Our target is the sulfur carrier subunit of molybdopterin synthase from Caldisericum exile, a small protein that supplies sulfur for making the molybdenum cofactor. The site is a patch of strands and loops, together with the glycine-rich tail at the end of the chain.

Here is the target: MIKVLFFGEVKRILNKDFIEFDFTGSLSALKNELANTFPEVASVLNTCAFAVNKEYKTLNYELKGNEEVAIIPPVGGG

And here is our starting design, an 81-residue minibinder: SIEEKIKRYLEQAKEALEQLKKIAEEEGIEITEEFLRSFQEKVKINVEKIKRGEEPPPLNIEKFREDLKDYHEYFGRRRSQ

Here is the predicted structure of the unmutated complex.
Amino acid sequence: MIKVLFFGEVKRILNKDFIEFDFTGSLSALKNELANTFPEVASVLNTCAFAVNKEYKTLNYELKGNEEVAIIPPVGGG
Amino acid sequence: SIEEKIKRYLEQAKEALEQLKKIAEEEGIEITEEFLRSFQEKVKINVEKIKRGEEPPPLNIEKFREDLKDYHEYFGRRRSQ
């Protein structure tokens, strides 16, 4: 179970601060799953940085479970 | 000219950052390094749009202000006391 935090324009479009999610895989796989689940932010997700437990990671990072993932678009909206 | 548009955009970005520093000071908010990097990257991307003849979206202070607070709460919590 991971916690996915939404920042910036993603947070504003979804009107959600976070979700909890039963997921394993890479951040790249998580991004694709989020795009499928929330098509309204699919394009914005391509602009986002990803942080795991408050540290920026590349998309090839493999989630270890019980982690917090922050979805961080560029500041100031689009 | 494209050069004049870039110069004007950079002036607007500088003014926006000065306003955000004032807001942060007034509200007791830290402007985190993570926020500054994202702000600088946005400016860089938008300058590249101008070079391509595109018009970047306007700088929205209220969206920056919201993001500033969220970055402070998320990244600022790791500050040593």

The target offers a largely hydrophobic surface around Leu5, Phe7, Tyr56, Ala70 and Ile72, a positive edge at Lys11 and Arg12, and a tail running from Pro73 through Val75 to Gly78. The binder meets these mainly with its second and third helices. Every structure and every effect on binding we discuss is computed, not measured. Mutations are always in the binder, and each variant is built on the current lead and compared with it.

We begin with tyrosine 74 to tryptophan and arginine 78 to histidine; the binder is now predicted to bind less readily. On the third helix, Tyr74 lies against the target's Leu5, Phe7, Lys54 and Ala70 and hydrogen-bonds to the Lys54 backbone. Tryptophan reaches the target's Ala51 and Glu68 but gives up Leu5 and that bond. In the following loop, histidine loses the arginine's contact with Lys54, so either mutation could be responsible.

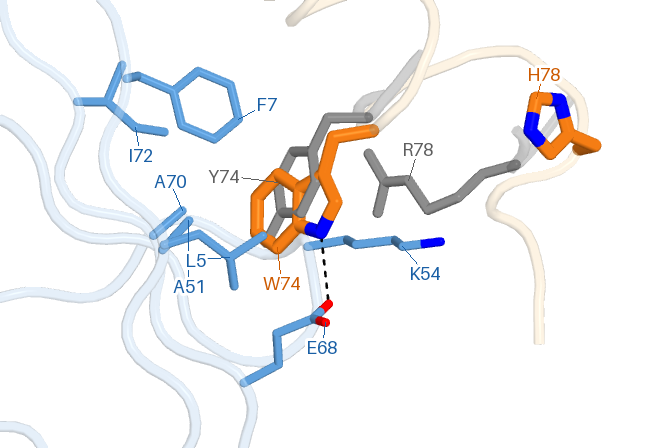
Tyrosine 74 to tryptophan and arginine 78 to histidine, with old side chains gray, new ones orange, and target residues including Leu5, Phe7 and Lys54 blue. Dashes in these pictures mark polar contacts in a single prediction; some don't hold up in repeat predictions, and the text doesn't count them.

What arginine 37 to methionine with tyrosine 74 to glycine does to predicted binding is reduce it sharply. Methionine, on the second helix, settles against the target's Tyr56 and Ile72, but glycine only grazes Phe7, and the pose shifts. The new packing probably cannot make up for the missing ring.

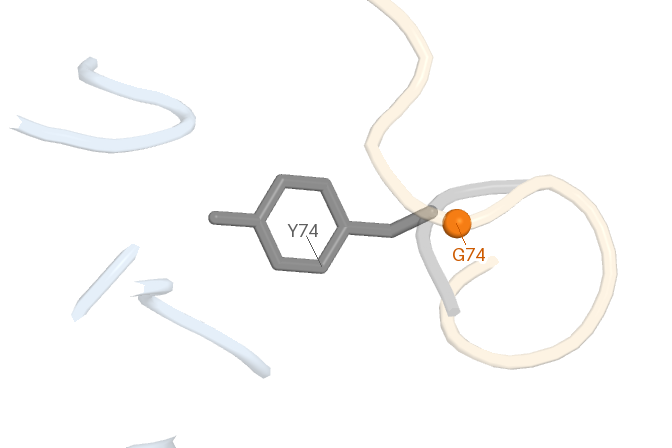
Tyrosine 74 to glycine, with the old binder laid onto the new pose.

Next come aspartate 67 to glutamate and arginine 77 to lysine, and modelled binding worsens. Asp67 pairs with the target's Arg12, touches Val75 and hydrogen-bonds to the Gly76 backbone. Glutamate keeps all this, but the binder's Lys42 and Pro57 lose contacts with the tail, perhaps disturbed by the longer side chain. Position 77 has no lasting contact either way.

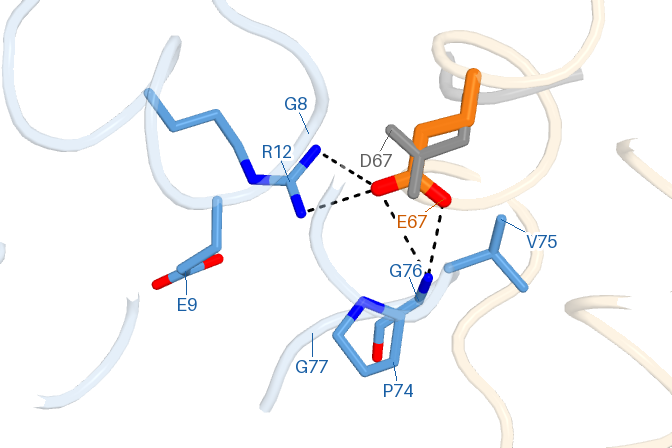
Aspartate 67 to glutamate, beside the target's Arg12, Val75 and Gly76.

Proline 57 to glutamate with lysine 63 to phenylalanine appears beneficial to predicted binding. Lys63 forms a salt bridge with the target's Glu9, but sits near the equally positive Arg12. Phenylalanine removes that repulsion and lies along Arg12 and Gly76 through Gly78, whose exposed backbone should suit a flat ring. Loop position 57 lets go of Gly78. The ring is the likelier cause, though the two arrive together, and both pass into the current lead.

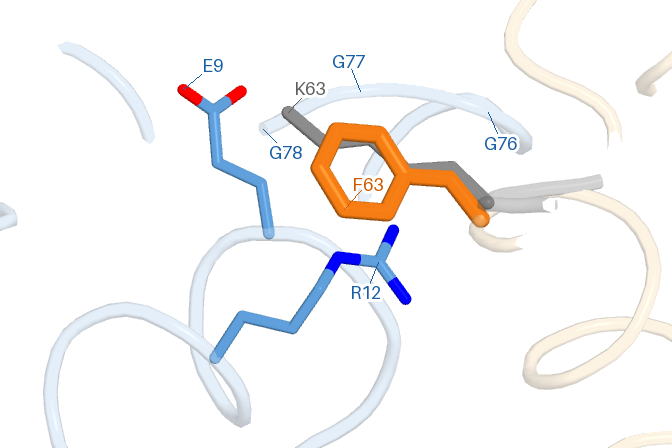
Lysine 63 to phenylalanine, among the target's Glu9, Arg12 and Gly76 through Gly78.

Now take phenylalanine 63 to histidine and aspartate 70 to glutamate; the binder is expected to bind much as before. Histidine still rests on the target's Arg12 and tail, adding hydrogen bonds to the Gly77 and Gly78 backbone. Glutamate keeps the aspartate's Phe7 contact and Lys11 salt bridge. Ring and charge survive, the extra bonds bring no evident net gain, and the lead stays.

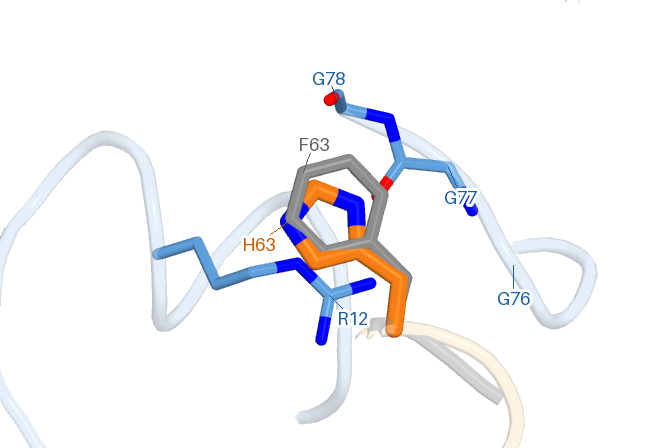
Phenylalanine 63 to histidine, against the target's Arg12 and Gly76 through Gly78.

What phenylalanine 39 to tryptophan with tyrosine 71 to tryptophan does to computed binding is lower it. Position 71 covers the target's Phe7, Ile72 and Val75 with either ring, and position 39 only brushes Val75 either way. The contacts do not explain this loss.

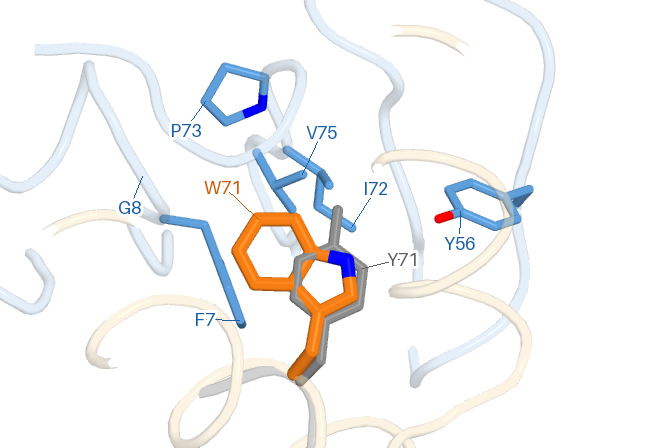
Tyrosine 71 to tryptophan, near the target's Phe7, Ile72 and Val75.

For phenylalanine 35 to isoleucine and phenylalanine 63 to lysine, the predicted consequence is much worse binding. On the second helix, Phe35 presses against the target's Val75, which isoleucine scarcely reaches. Lysine regains the Glu9 salt bridge, but again sits near Arg12 and leaves Gly77 and Gly78. Both mutations plausibly loosen the hold on the tail.

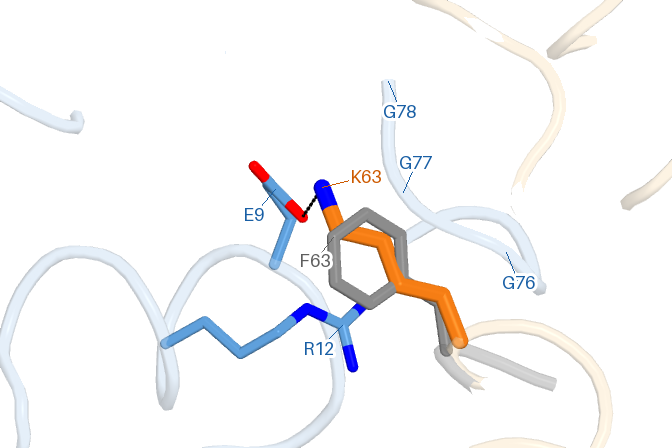
Phenylalanine 63 to lysine, with the target's Glu9, Arg12 and Gly76 through Gly78.

Phenylalanine 35 to glutamine with phenylalanine 63 to tryptophan appears strongly detrimental to modelled binding. Glutamine still touches the target's Val75, but offers it a polar neighbor, while tryptophan loses Gly76 and Gly77. The binder's Ser38 and Tyr74 also lose their hydrogen bonds to the target backbone, suggesting a wider disturbance.

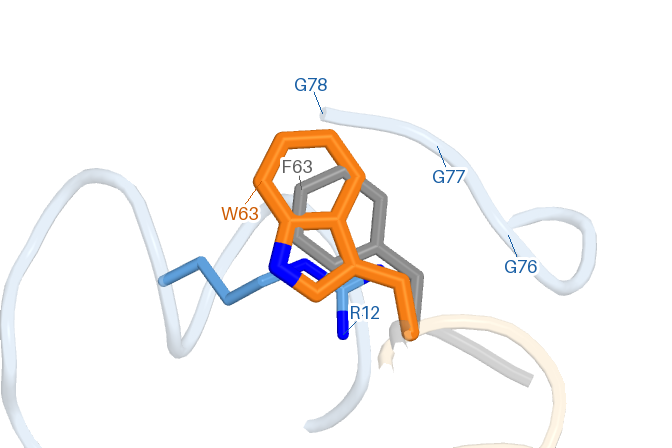
Phenylalanine 63 to tryptophan, beside the target's Arg12 and Gly76 through Gly78.

With tyrosine 74 to leucine and arginine 77 to lysine, the binder is predicted to bind less readily. Leucine keeps the target's Phe7 and Lys54, but misses Leu5 and Ala70, and its side chain cannot hydrogen-bond. Since position 77 remains off the interface, the lost tyrosine is the likelier explanation.

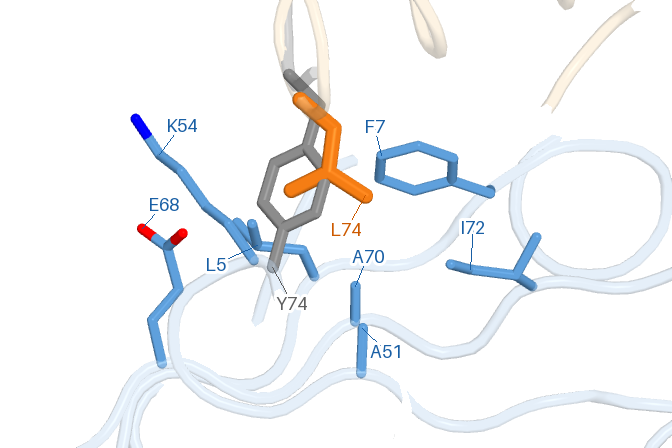
Tyrosine 74 to leucine, near the target's Leu5, Phe7, Lys54 and Ala70.

What phenylalanine 35 to leucine with glutamate 66 to tyrosine does to expected binding is cut it severely. In the current lead, Glu66 forms salt bridges with the target's Lys11 and Arg12; tyrosine contacts just Lys11 and has no charge to offer. Leucine still meets Val75, yet the binder's Ser38 and Tyr74 lose their bonds to the target backbone. Every replacement of Phe35 so far has fared badly, though always alongside another mutation.

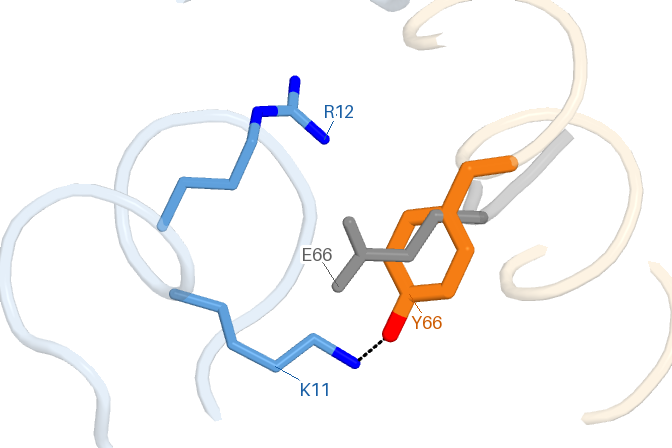
Glutamate 66 to tyrosine, facing the target's Lys11 and Arg12.

We turn to phenylalanine 63 to valine and aspartate 67 to glycine, where predicted binding worsens greatly. No reliable pose emerges, so we cannot describe new contacts. We can only infer that removing both the ring and the acid leaves too little to hold the target's Arg12 and tail.

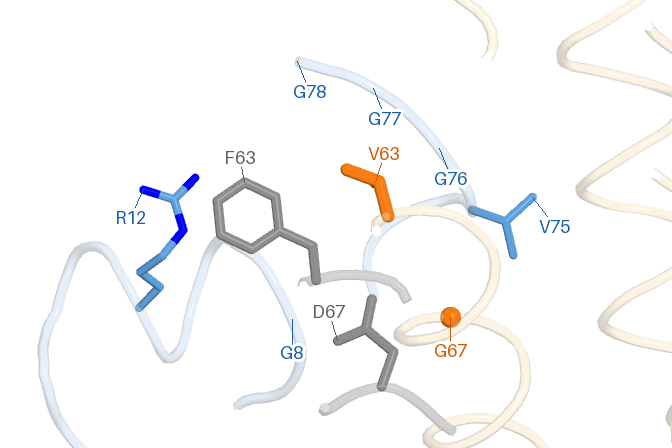
Phenylalanine 63 to valine and aspartate 67 to glycine, with the target's Arg12 and Val75 through Gly78.

Lysine 42 to aspartate with aspartate 67 to tryptophan appears very damaging to computed binding. Position 42, on the second helix, trades the target's Pro74 and Val75 for Gly76 and Gly78. Tryptophan hydrogen-bonds to the Pro73 backbone, but forfeits the Arg12 salt bridge and the Gly76 bond. The binder's Phe63 and Phe64 also lose glycine contacts, as though the tail has been pushed aside.

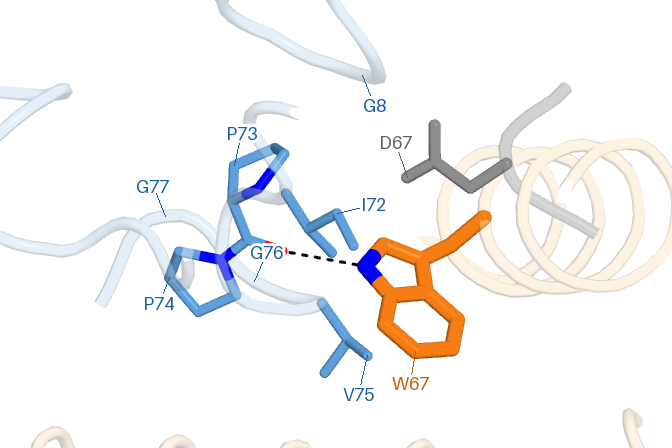
Aspartate 67 to tryptophan, beside the target's Ile72 through Gly77.

Consider serine 38 to alanine and phenylalanine 75 to methionine; the binder is now expected to bind far less readily. Ser38 hydrogen-bonds to the backbone of the target's Val75, which alanine's methyl group cannot do. Methionine keeps the phenylalanine's contact with the target's Tyr56 but loses Ile72. A polar anchor and some hydrophobic packing go together, and we cannot separate their costs.

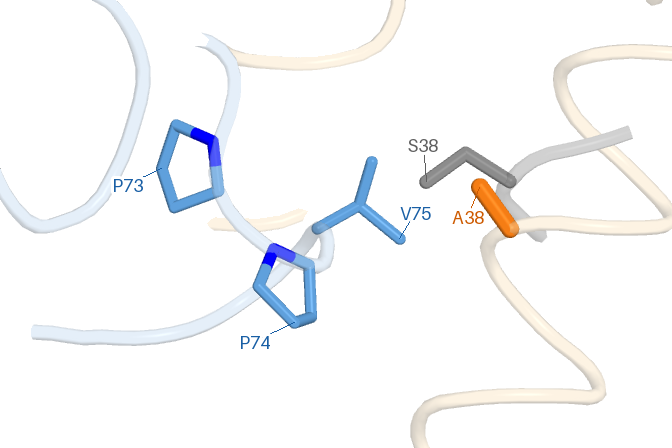
Serine 38 to alanine, next to the target's Pro73, Pro74 and Val75.

What phenylalanine 63 to tyrosine with arginine 77 to aspartate does to predicted binding is essentially nothing. Tyrosine covers the target's Arg12 and tail glycines just as phenylalanine does, and position 77 stays clear of the target even with its charge reversed. We keep the current lead.

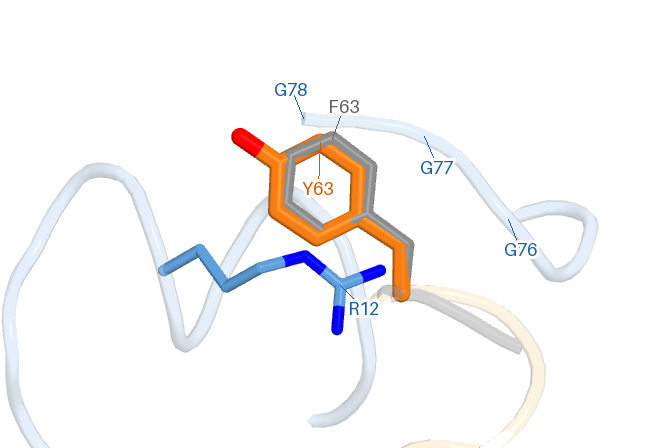
Phenylalanine 63 to tyrosine, along the target's Arg12 and Gly76 through Gly78.

The pairing of phenylalanine 63 to serine and tyrosine 74 to aspartate makes modelled binding far worse. Again there is no trustworthy pose. Small polar groups replace the rings at opposite ends of the interface, and aspartate would presumably be ill suited to the target's Leu5 and Phe7.

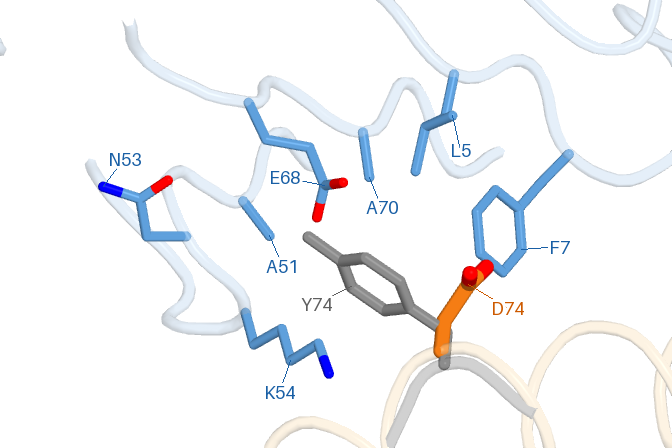
Tyrosine 74 to aspartate, laid onto the earlier design's pose near the target's Leu5, Phe7 and Lys54.

Aspartate 67 to phenylalanine with aspartate 70 to isoleucine appears highly unfavorable to predicted binding. The new ring touches the target from Pro73 through Gly77, and isoleucine meets Phe7 and Pro73. But their salt bridges to Arg12 and Lys11 vanish, and the binder's Phe63 loses most of its contacts. Hydrophobic bulk seems a poor exchange for charge here.

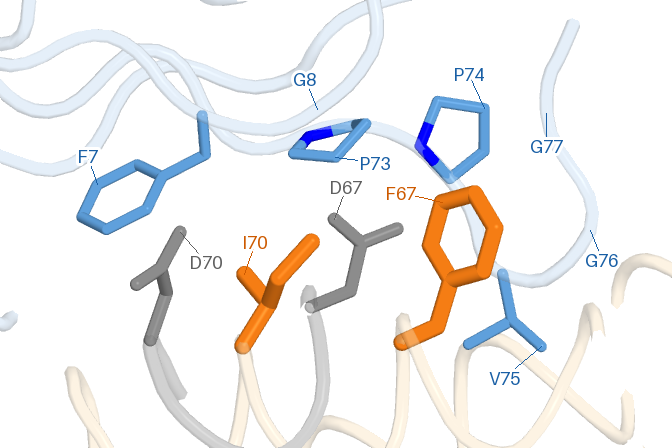
Aspartate 67 to phenylalanine and aspartate 70 to isoleucine, near the target's Phe7 and Pro73 through Gly77.

With aspartate 70 to asparagine and tyrosine 74 to phenylalanine, the binder is computed to bind less readily. Neutral asparagine loses the salt bridge to the target's Lys11 and hardly touches Phe7. Phenylalanine preserves the tyrosine's packing but lacks the hydroxyl that bonds to the Lys54 backbone. Shape is nearly unchanged, which points to one or both polar interactions.

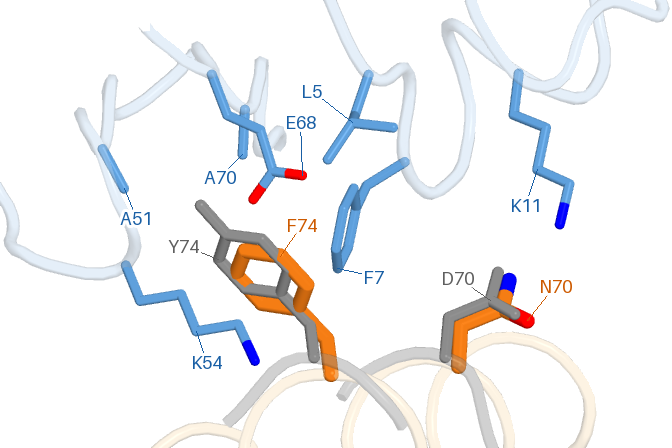
Aspartate 70 to asparagine and tyrosine 74 to phenylalanine, with the target's Phe7, Lys11 and Lys54.

What alanine 16 to valine with glutamate 41 to glutamine does to predicted binding is improve it. Position 16, on the first helix, makes no steady contact with the target, and Gln41, on the second, merely skims the target's Pro74. The contacts leave this gain unexplained, but both mutations join the current lead.

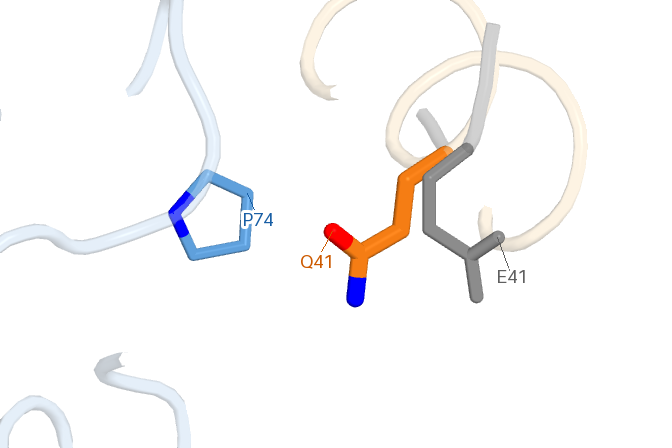
Glutamate 41 to glutamine, near the target's Pro74.

For glutamate 34 to proline and tyrosine 71 to histidine, expected binding worsens considerably. Proline still touches the target's Tyr56, but may strain the second helix. Histidine, smaller and more polar than tyrosine, keeps Phe7 and Val75 and loses Ile72. Either could account for the drop.

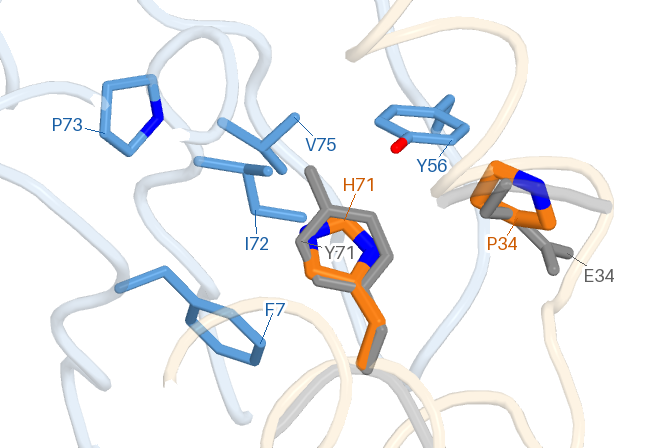
Glutamate 34 to proline and tyrosine 71 to histidine, with the target's Phe7, Tyr56, Ile72 and Val75.

The best design overall therefore carries alanine 16 to valine, glutamate 41 to glutamine, proline 57 to glutamate and lysine 63 to phenylalanine. Its interface is modelled with confidence, and it is predicted to bind far better than the starting design.

Here is its sequence: SIEEKIKRYLEQAKEVLEQLKKIAEEEGIEITEEFLRSFQQKVKINVEKIKRGEEPEPLNIEFFREDLKDYHEYFGRRRSQ

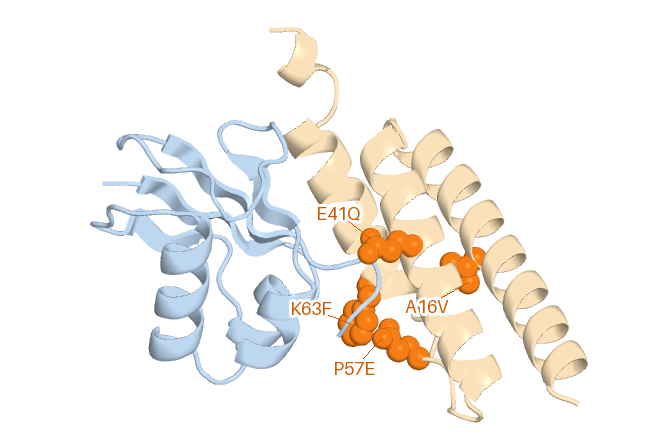
The final complex, with the target pale blue, the binder pale orange, and side chains that differ from the start as orange spheres.

So what does this target want? Because the mutations come in pairs, our preferences for single positions are inferences. The predictions favor a flat ring at binder position 63, against the target's Arg12 and tail glycines: phenylalanine, with tyrosine or histidine apparently serving as well. They favor acids at binder positions 66, 67 and 70, facing the target's Lys11 and Arg12, with aspartate preferred at 67. Around the target's Val75, they favor keeping the binder's Phe35 for packing and Ser38 for its hydrogen bond. Over the hydrophobic patch, they favor the binder's Tyr71, Phe75 and Tyr74, whose ring supplies packing and whose hydroxyl reaches the target's Lys54 backbone.

They disfavor a positive charge or a small side chain at binder position 63, neutral replacements for the acids, and shrinking the aromatic residues. Nor does size alone seem to help, since every variant that introduces tryptophan is predicted to bind less well.